Target, a CoA-binding protein from the FCB group of bacteria: MNLSKYQNESVIRRLLNESKTIAVYGASNKIWRTSHNICKFLLEVGYEMIPVNPKYDEVLGVKCYPTLSDIETQIDIVDVFRHPSEVIPIAEEAVQIGAKSIWFQESVINEAAAEIASSCGLDVIMDRCILKEYNFLIN

Starting binder, a 71-residue minibinder: SKKKLLYDLKMDIMFLMDYYFYYYFGDDDDDDDGDGGSSDYEEMEQYFQDFYNKMENIYQKLLKLVDDDDD

The site on the target included a loop bearing Lys30, Ile31, Trp32 and Arg33, the adjoining helix with Thr34 and Asn37, and a stretch from Cys129 to Asn139, with Arg82 and Glu106 also in reach. The binder faced it with two helices and the acidic loop between them. All structures and binding outcomes here came from a prediction model, and none was measured in an assay.

A script chose the mutations, and each design was compared with the parent sequence, meaning the best one so far. Mutated residues always belong to the binder, and the partners they touch belong to the target.

Design 1 combined Phe15Asp and Asp27Asn. Phe15, in the first helix, had rested against Thr34, Glu106 and Cys129, while Asp27, in the loop, had formed a salt bridge with Arg82. The pair was predicted to be damaging, and the model could not place the binder reliably. Putting a carboxylate near Glu106 and removing the charge facing Arg82 were both plausible causes.

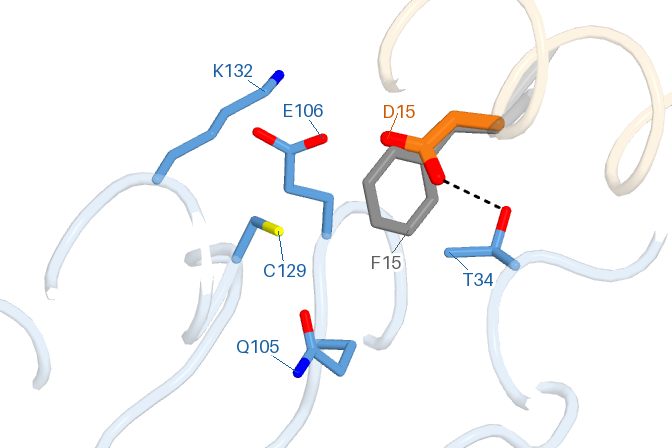
Phe15Asp near target Thr34, Glu106 and Cys129, with the old side chain in gray, the new one in orange and target residues in blue. Throughout, dashed lines are the polar contacts of just the one model drawn; only those that persist from model to model count as bonds in the text.

Design 2 carried Lys4His and Asp8Arg, early in the first helix. Lys4 had hydrogen-bonded to the backbone of Asn135 and Asn139, and Asp8 had lain against Lys132. The predicted effect was neutral, so the parent stayed. His4 kept only a contact with Asn135, and Arg8 brought positive charge near Lys132, suggesting that this end of the helix was forgiving.

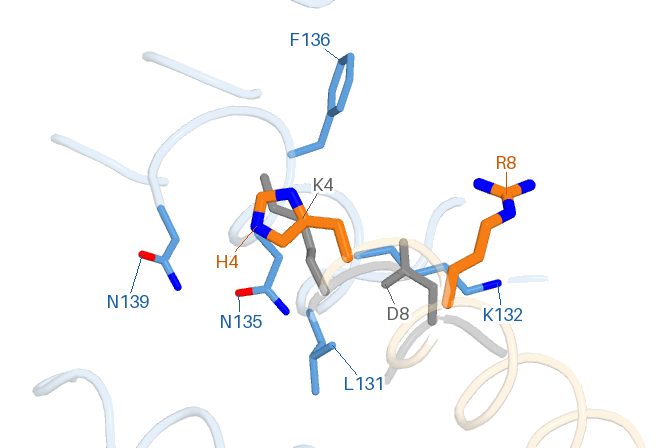
Lys4His and Asp8Arg beside target Lys132, Asn135 and Asn139.

Design 3 introduced Met11Ile and Tyr41Thr. Met11 had touched Thr34, Ile38 and Leu131, and Tyr41, in the second helix, had hydrogen-bonded to Lys30. This design outperformed the parent in silico and replaced it. Ile11 settled against Leu131 and Lys132, Thr41 had no lasting partner, and the backbone at binder positions 14 and 15 gained hydrogen bonds to Thr34. The first helix may have seated better, though neither mutation could be credited alone.

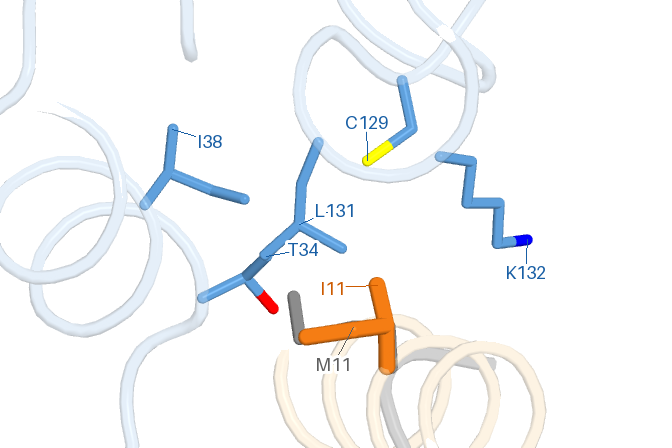
Met11Ile among target Thr34, Ile38, Leu131 and Lys132.

In design 4, Asp18Glu was paired with Phe48Thr. Asp18, in the first helix, had formed a salt bridge with Arg33 and hydrogen bonds to the side chain and backbone of Thr34. Phe48, in the second, had leaned on Trp32. The prediction was strongly deleterious, with no dependable binding arrangement. Lengthening the acid and removing an aromatic ring could each have contributed.

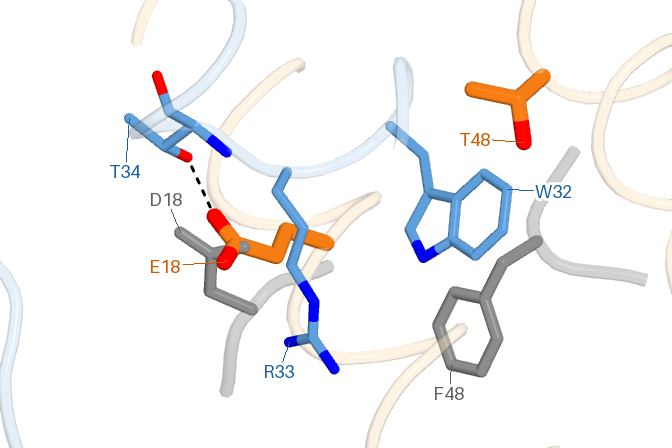
Asp18Glu and Phe48Thr with target Trp32, Arg33 and Thr34.

Design 5 tested Asp18Glu with Asp12Ser. Asp12 had formed a salt bridge with Lys132 while lying close to the like-charged Glu106. It underperformed badly in silico. Ser12 hydrogen-bonded to Lys132 and Glu18 kept the partners of Asp18, but the binder backbone at 14 and 15 lost its bonds to Thr34. The extra methylene may have nudged the helix away, although the lost charge at 12 could also have mattered.

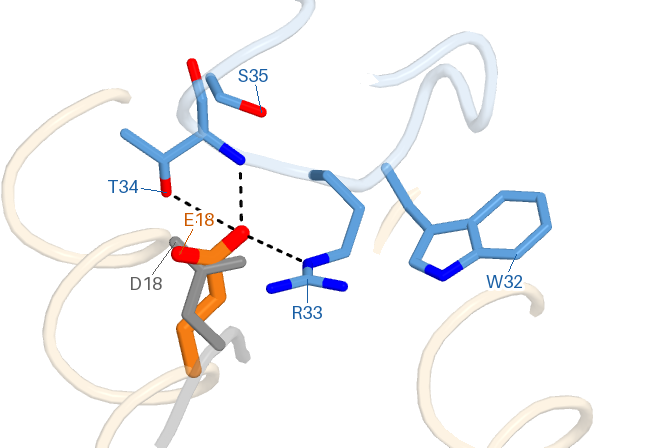
Asp18Glu beside target Arg33 and Thr34.

Design 6 made Ile11Leu and Met14Lys. Ile11 had contacted Leu131 and Lys132, and Met14, one helical turn along, had nestled among Trp32, Thr34 and Asn37. These mutations were predicted to be severely damaging, and the complex could not be modelled with confidence. Burying a lysine charge near Arg33 seemed the likelier cost, but leucine was never tested separately.

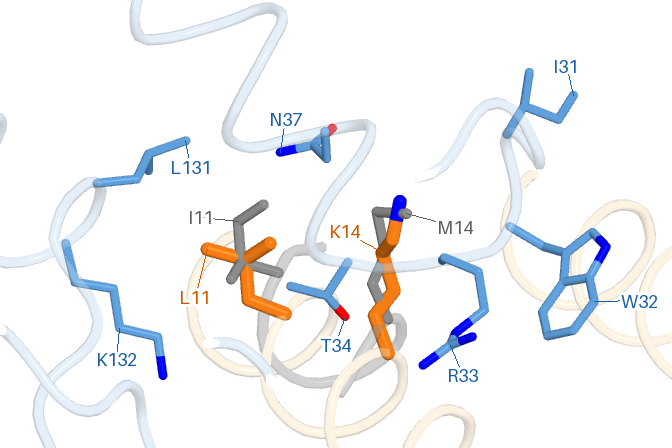
Ile11Leu and Met14Lys with target Trp32, Thr34, Asn37, Leu131 and Lys132.

Design 7 used Asp12Glu and Phe48Tyr, altering the acid paired with Lys132 and the ring lying on Trp32. The parent outperformed it in silico. Both new residues kept the old contacts, and although binder Asp29 lost a salt bridge with Arg33, the contacts offered no clear explanation.

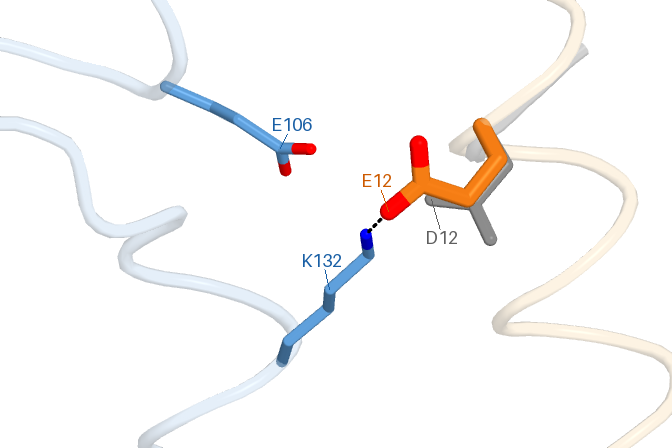
Asp12Glu with target Glu106 and Lys132.

Design 8 had one mutation, Tyr52Gln, at a second-helix residue that had covered Ile31 and Trp32. It was predicted to be highly deleterious, and no convincing complex emerged. A flexible polar amide probably could not replace a broad ring against these hydrophobic side chains.

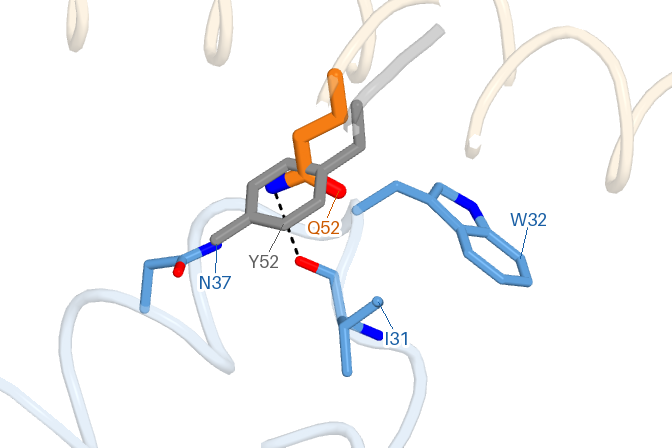
Tyr52Gln near target Ile31, Trp32 and Asn37.

Design 9 joined Ile11Ala to Gln49Leu. Ile11 had sat against Leu131 and Lys132, and Gln49, in the second helix, against Ile31 and Trp32. The design underperformed in silico. Leu49 kept both partners, whereas Ala11 hardly reached its own, so lost hydrophobic bulk at 11 was a reasonable but unproven cause.

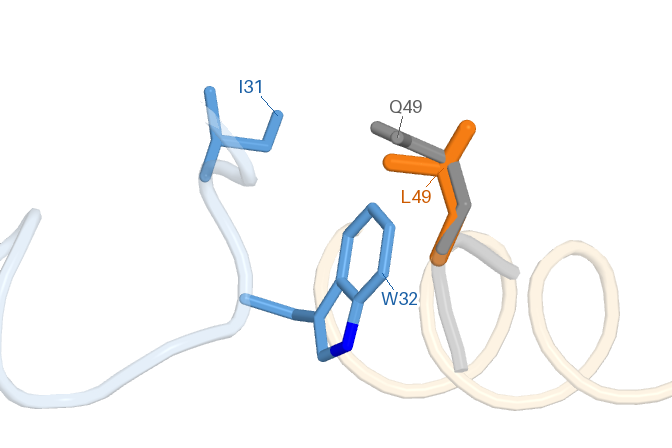
Gln49Leu beside target Ile31 and Trp32.

Design 10 brought in Phe21Pro and Asp30Pro. Phe21, late in the first helix, had grazed Lys30, Trp32 and Arg33. Asp30, in the loop, had made a backbone hydrogen bond to Lys55 and a salt bridge with Arg82. The predicted damage was large. The binder shifted, Pro21 only brushed Arg33, and Pro30 held no stable contact. Proline lacks a backbone NH and may have distorted the helix, adding to the loss of the loop contacts.

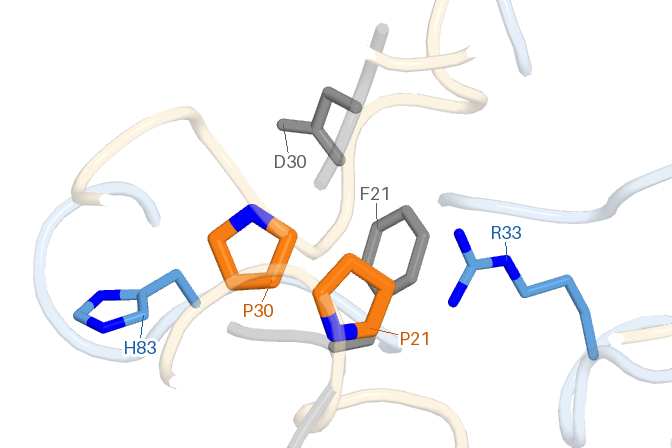
Phe21Pro and Asp30Pro with target Arg33 and His83, the old binder superimposed on the new pose.

Design 11 tested Met14Ile alone, where methionine had touched Trp32, Thr34 and Asn37. The mutation was predicted to be deleterious. Ile14 still met Thr34 and Asn37 but not Trp32, and the backbone bonds from binder positions 14 and 15 to Thr34 disappeared. A side chain branched close to the backbone apparently fitted less well than a long, flexible one.

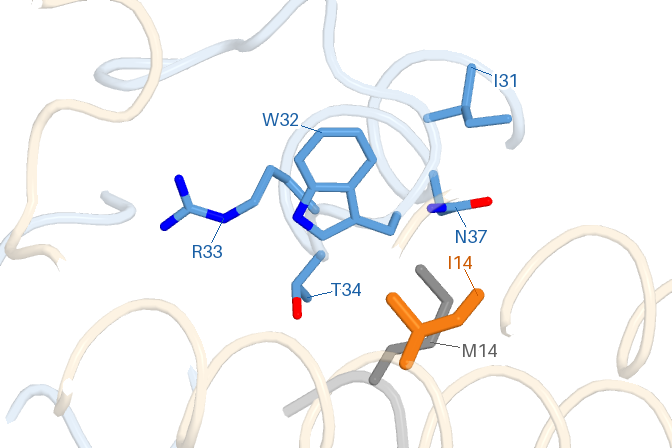
Met14Ile among target Trp32, Thr34 and Asn37.

Design 12 combined Asp8Thr and Met17Lys in the first helix. Asp8 had contacted Lys132, and Met17 had lightly touched Trp32. In silico it underperformed by a wide margin. Thr8 stayed against Lys132 and Lys17 hydrogen-bonded to the Trp32 backbone, but binder Phe15 lost its backbone bond to Thr34. Since position 8 had accepted arginine, suspicion fell more on the new positive charge beside the target's basic loop.

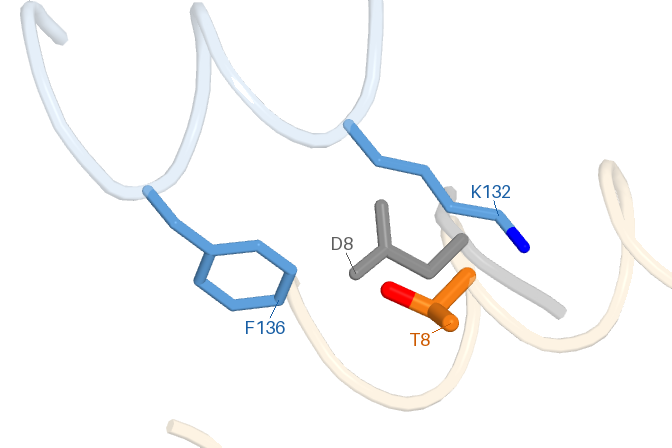
Asp8Thr near target Lys132 and Phe136.

Design 13 made Phe21His, replacing the ring that skimmed Lys30, Trp32 and Arg33. It was predicted to be tolerated, with no gain over the parent, which was retained. His21 hydrogen-bonded to Arg33. This lightly engaged position seemed able to take a polar ring as well as a nonpolar one.

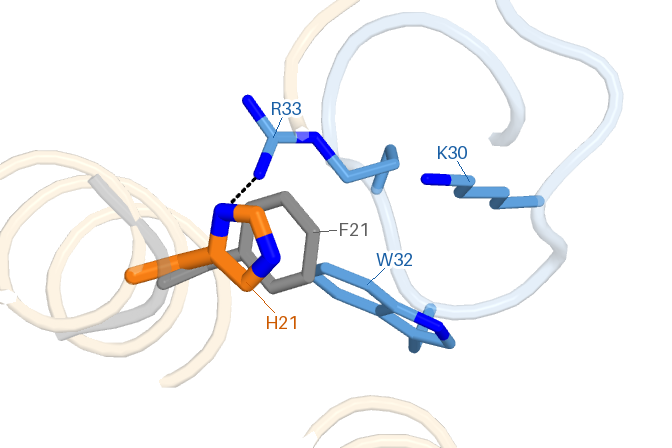
Phe21His beside target Lys30, Trp32 and Arg33.

Design 14 made Tyr7Val, where the first helix had rested its tyrosine on Leu131. The mutation was predicted to be advantageous, and this design became the parent sequence. Val7 made only slight contact with Leu131 and Asn135, and binder Asp29 lost its salt bridge with Arg33. The contacts did not explain the gain, though a smaller side chain may have eased crowding.

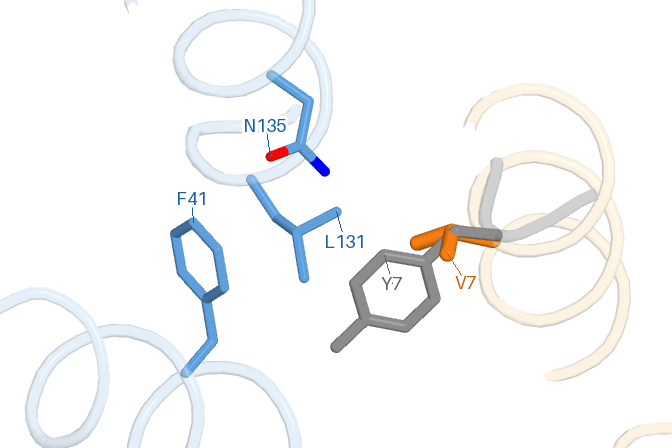
Tyr7Val near target Phe41, Leu131 and Asn135.

Design 15 paired Met14Phe with Asp30Glu. Met14 now touched Trp32, Arg33, Thr34 and Asn37, while Asp30 lay near the like-charged Glu86. The prediction was deleterious. Glu30 remained near Glu86, Phe14 kept all its partners except Arg33, and binder Tyr52 lost a hydrogen bond to Asn37. Like isoleucine, a rigid ring may have been less adaptable here than methionine.

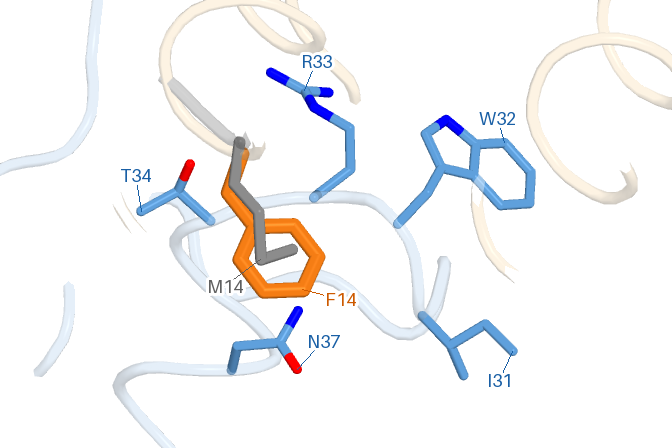
Met14Phe among target Trp32, Arg33, Thr34 and Asn37.

Design 16 carried Asp18Lys and Phe48Trp, changing the acid that held Arg33 and Thr34 and the ring against Trp32. It was predicted to be very damaging, and the model found no trustworthy placement. Lysine would be expected to repel Arg33, and the larger ring may have added crowding.

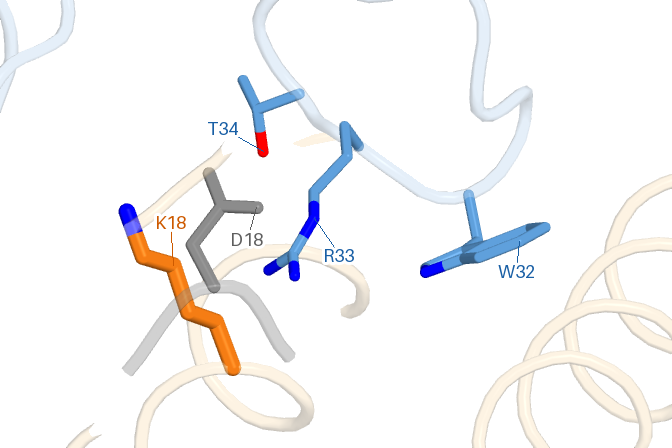
Asp18Lys near target Trp32, Arg33 and Thr34.

In design 17, Asp18Asn came with Glu45Trp. Asp18 had been paired with Arg33, while Glu45, in the second helix, had formed a salt bridge with Lys30 and touched Trp32. The design underperformed heavily in silico. Asn18 hydrogen-bonded to Arg33 and the backbone of Trp32 and Thr34, and Trp45 lay against Lys30 and Trp32. Neutral contacts apparently could not replace the lost charge pairing, though the blame could not be divided.

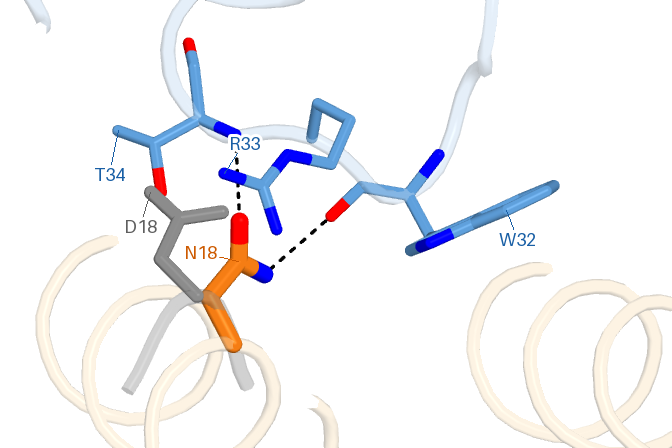
Asp18Asn with target Trp32, Arg33 and Thr34.

Design 18 made Lys4Val and Asp28Asn. Lys4 had bonded to the backbone of Asn135 and Asn139, and Asp28, in the loop, had formed a salt bridge with Arg33. The pair was predicted to be neutral and was not kept. Val4 had no persistent contact and Asn28 merely grazed Arg82. Binder Asp29 took up a salt bridge with Arg33 and a hydrogen bond to Ser28, perhaps compensating.

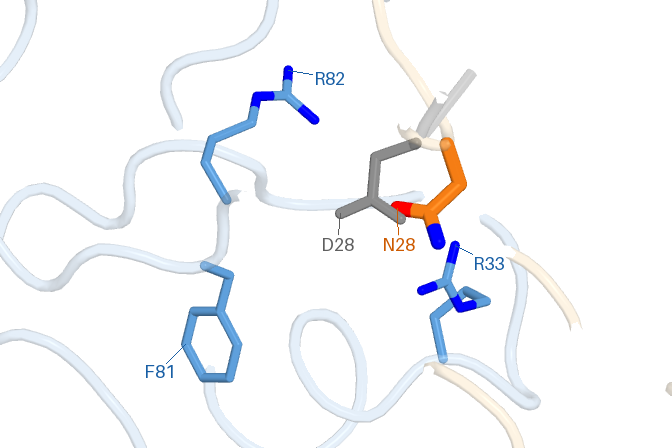
Asp28Asn near target Arg33, Phe81 and Arg82.

Design 19 combined Asp28Pro and Gln49Thr. Asp28 had been paired with Arg33, and Gln49 had touched Ile31 and Trp32. The combination was predicted to be beneficial and became the parent sequence. Pro28 rested on Trp32 and Arg33, its backbone hydrogen-bonding to Lys30 and Lys55, while Thr49 retained Ile31. Binder Asp27 gained a salt bridge with Arg82, and Asp29 engaged Ser28 and Arg33. Proline may have stiffened the loop in a useful shape, but its effect was not isolated.

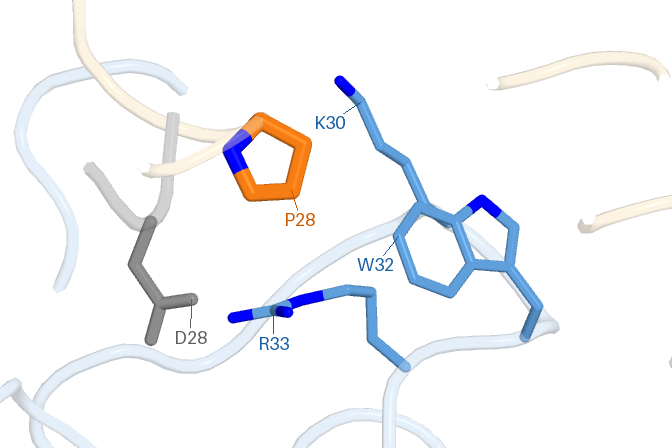
Asp28Pro with target Lys30, Trp32 and Arg33, the old binder superimposed on the new pose.

Design 19 was the best overall, carrying Tyr7Val, Met11Ile, Asp28Pro, Tyr41Thr and Gln49Thr. It far outperformed the starting binder in silico, and its interface was modelled with confidence.

Final binder: SKKKLLVDLKIDIMFLMDYYFYYYFGDPDDDDDGDGGSSDTEEMEQYFTDFYNKMENIYQKLLKLVDDDDD

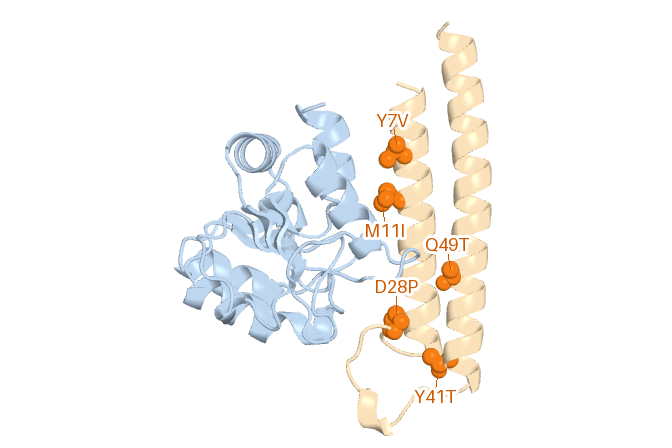
The final complex, with the target in pale blue, the binder in pale orange and the side chains that differ from the start as orange spheres.

For this target, the predictions favored a binder that surrounded Trp32 with nonpolar side chains and met the nearby positive charges with acids. The clearest preferences, from single mutations, were flexible Met14 by Trp32 and Thr34, aromatic Tyr52 over Ile31 and Trp32, and compact Val7 near Leu131. Paired mutations supported a short acid, Asp18, at Arg33 and Thr34, since every design that replaced it fared much worse. More tentatively, they favored Ile11 against Leu131, Phe15 near Cys129, Phe48 on Trp32, acids at 12 and 45 facing Lys132 and Lys30, and Pro28 within an acidic loop facing Arg33 and Arg82.

Binder positions 4, 8 and 21 accepted some substitutions with no predicted gain. The predictions argued against lysine at 14, 17 or 18, an acid at 15, proline within the first helix, and loss of the rings that covered the target's Trp32 from the second helix.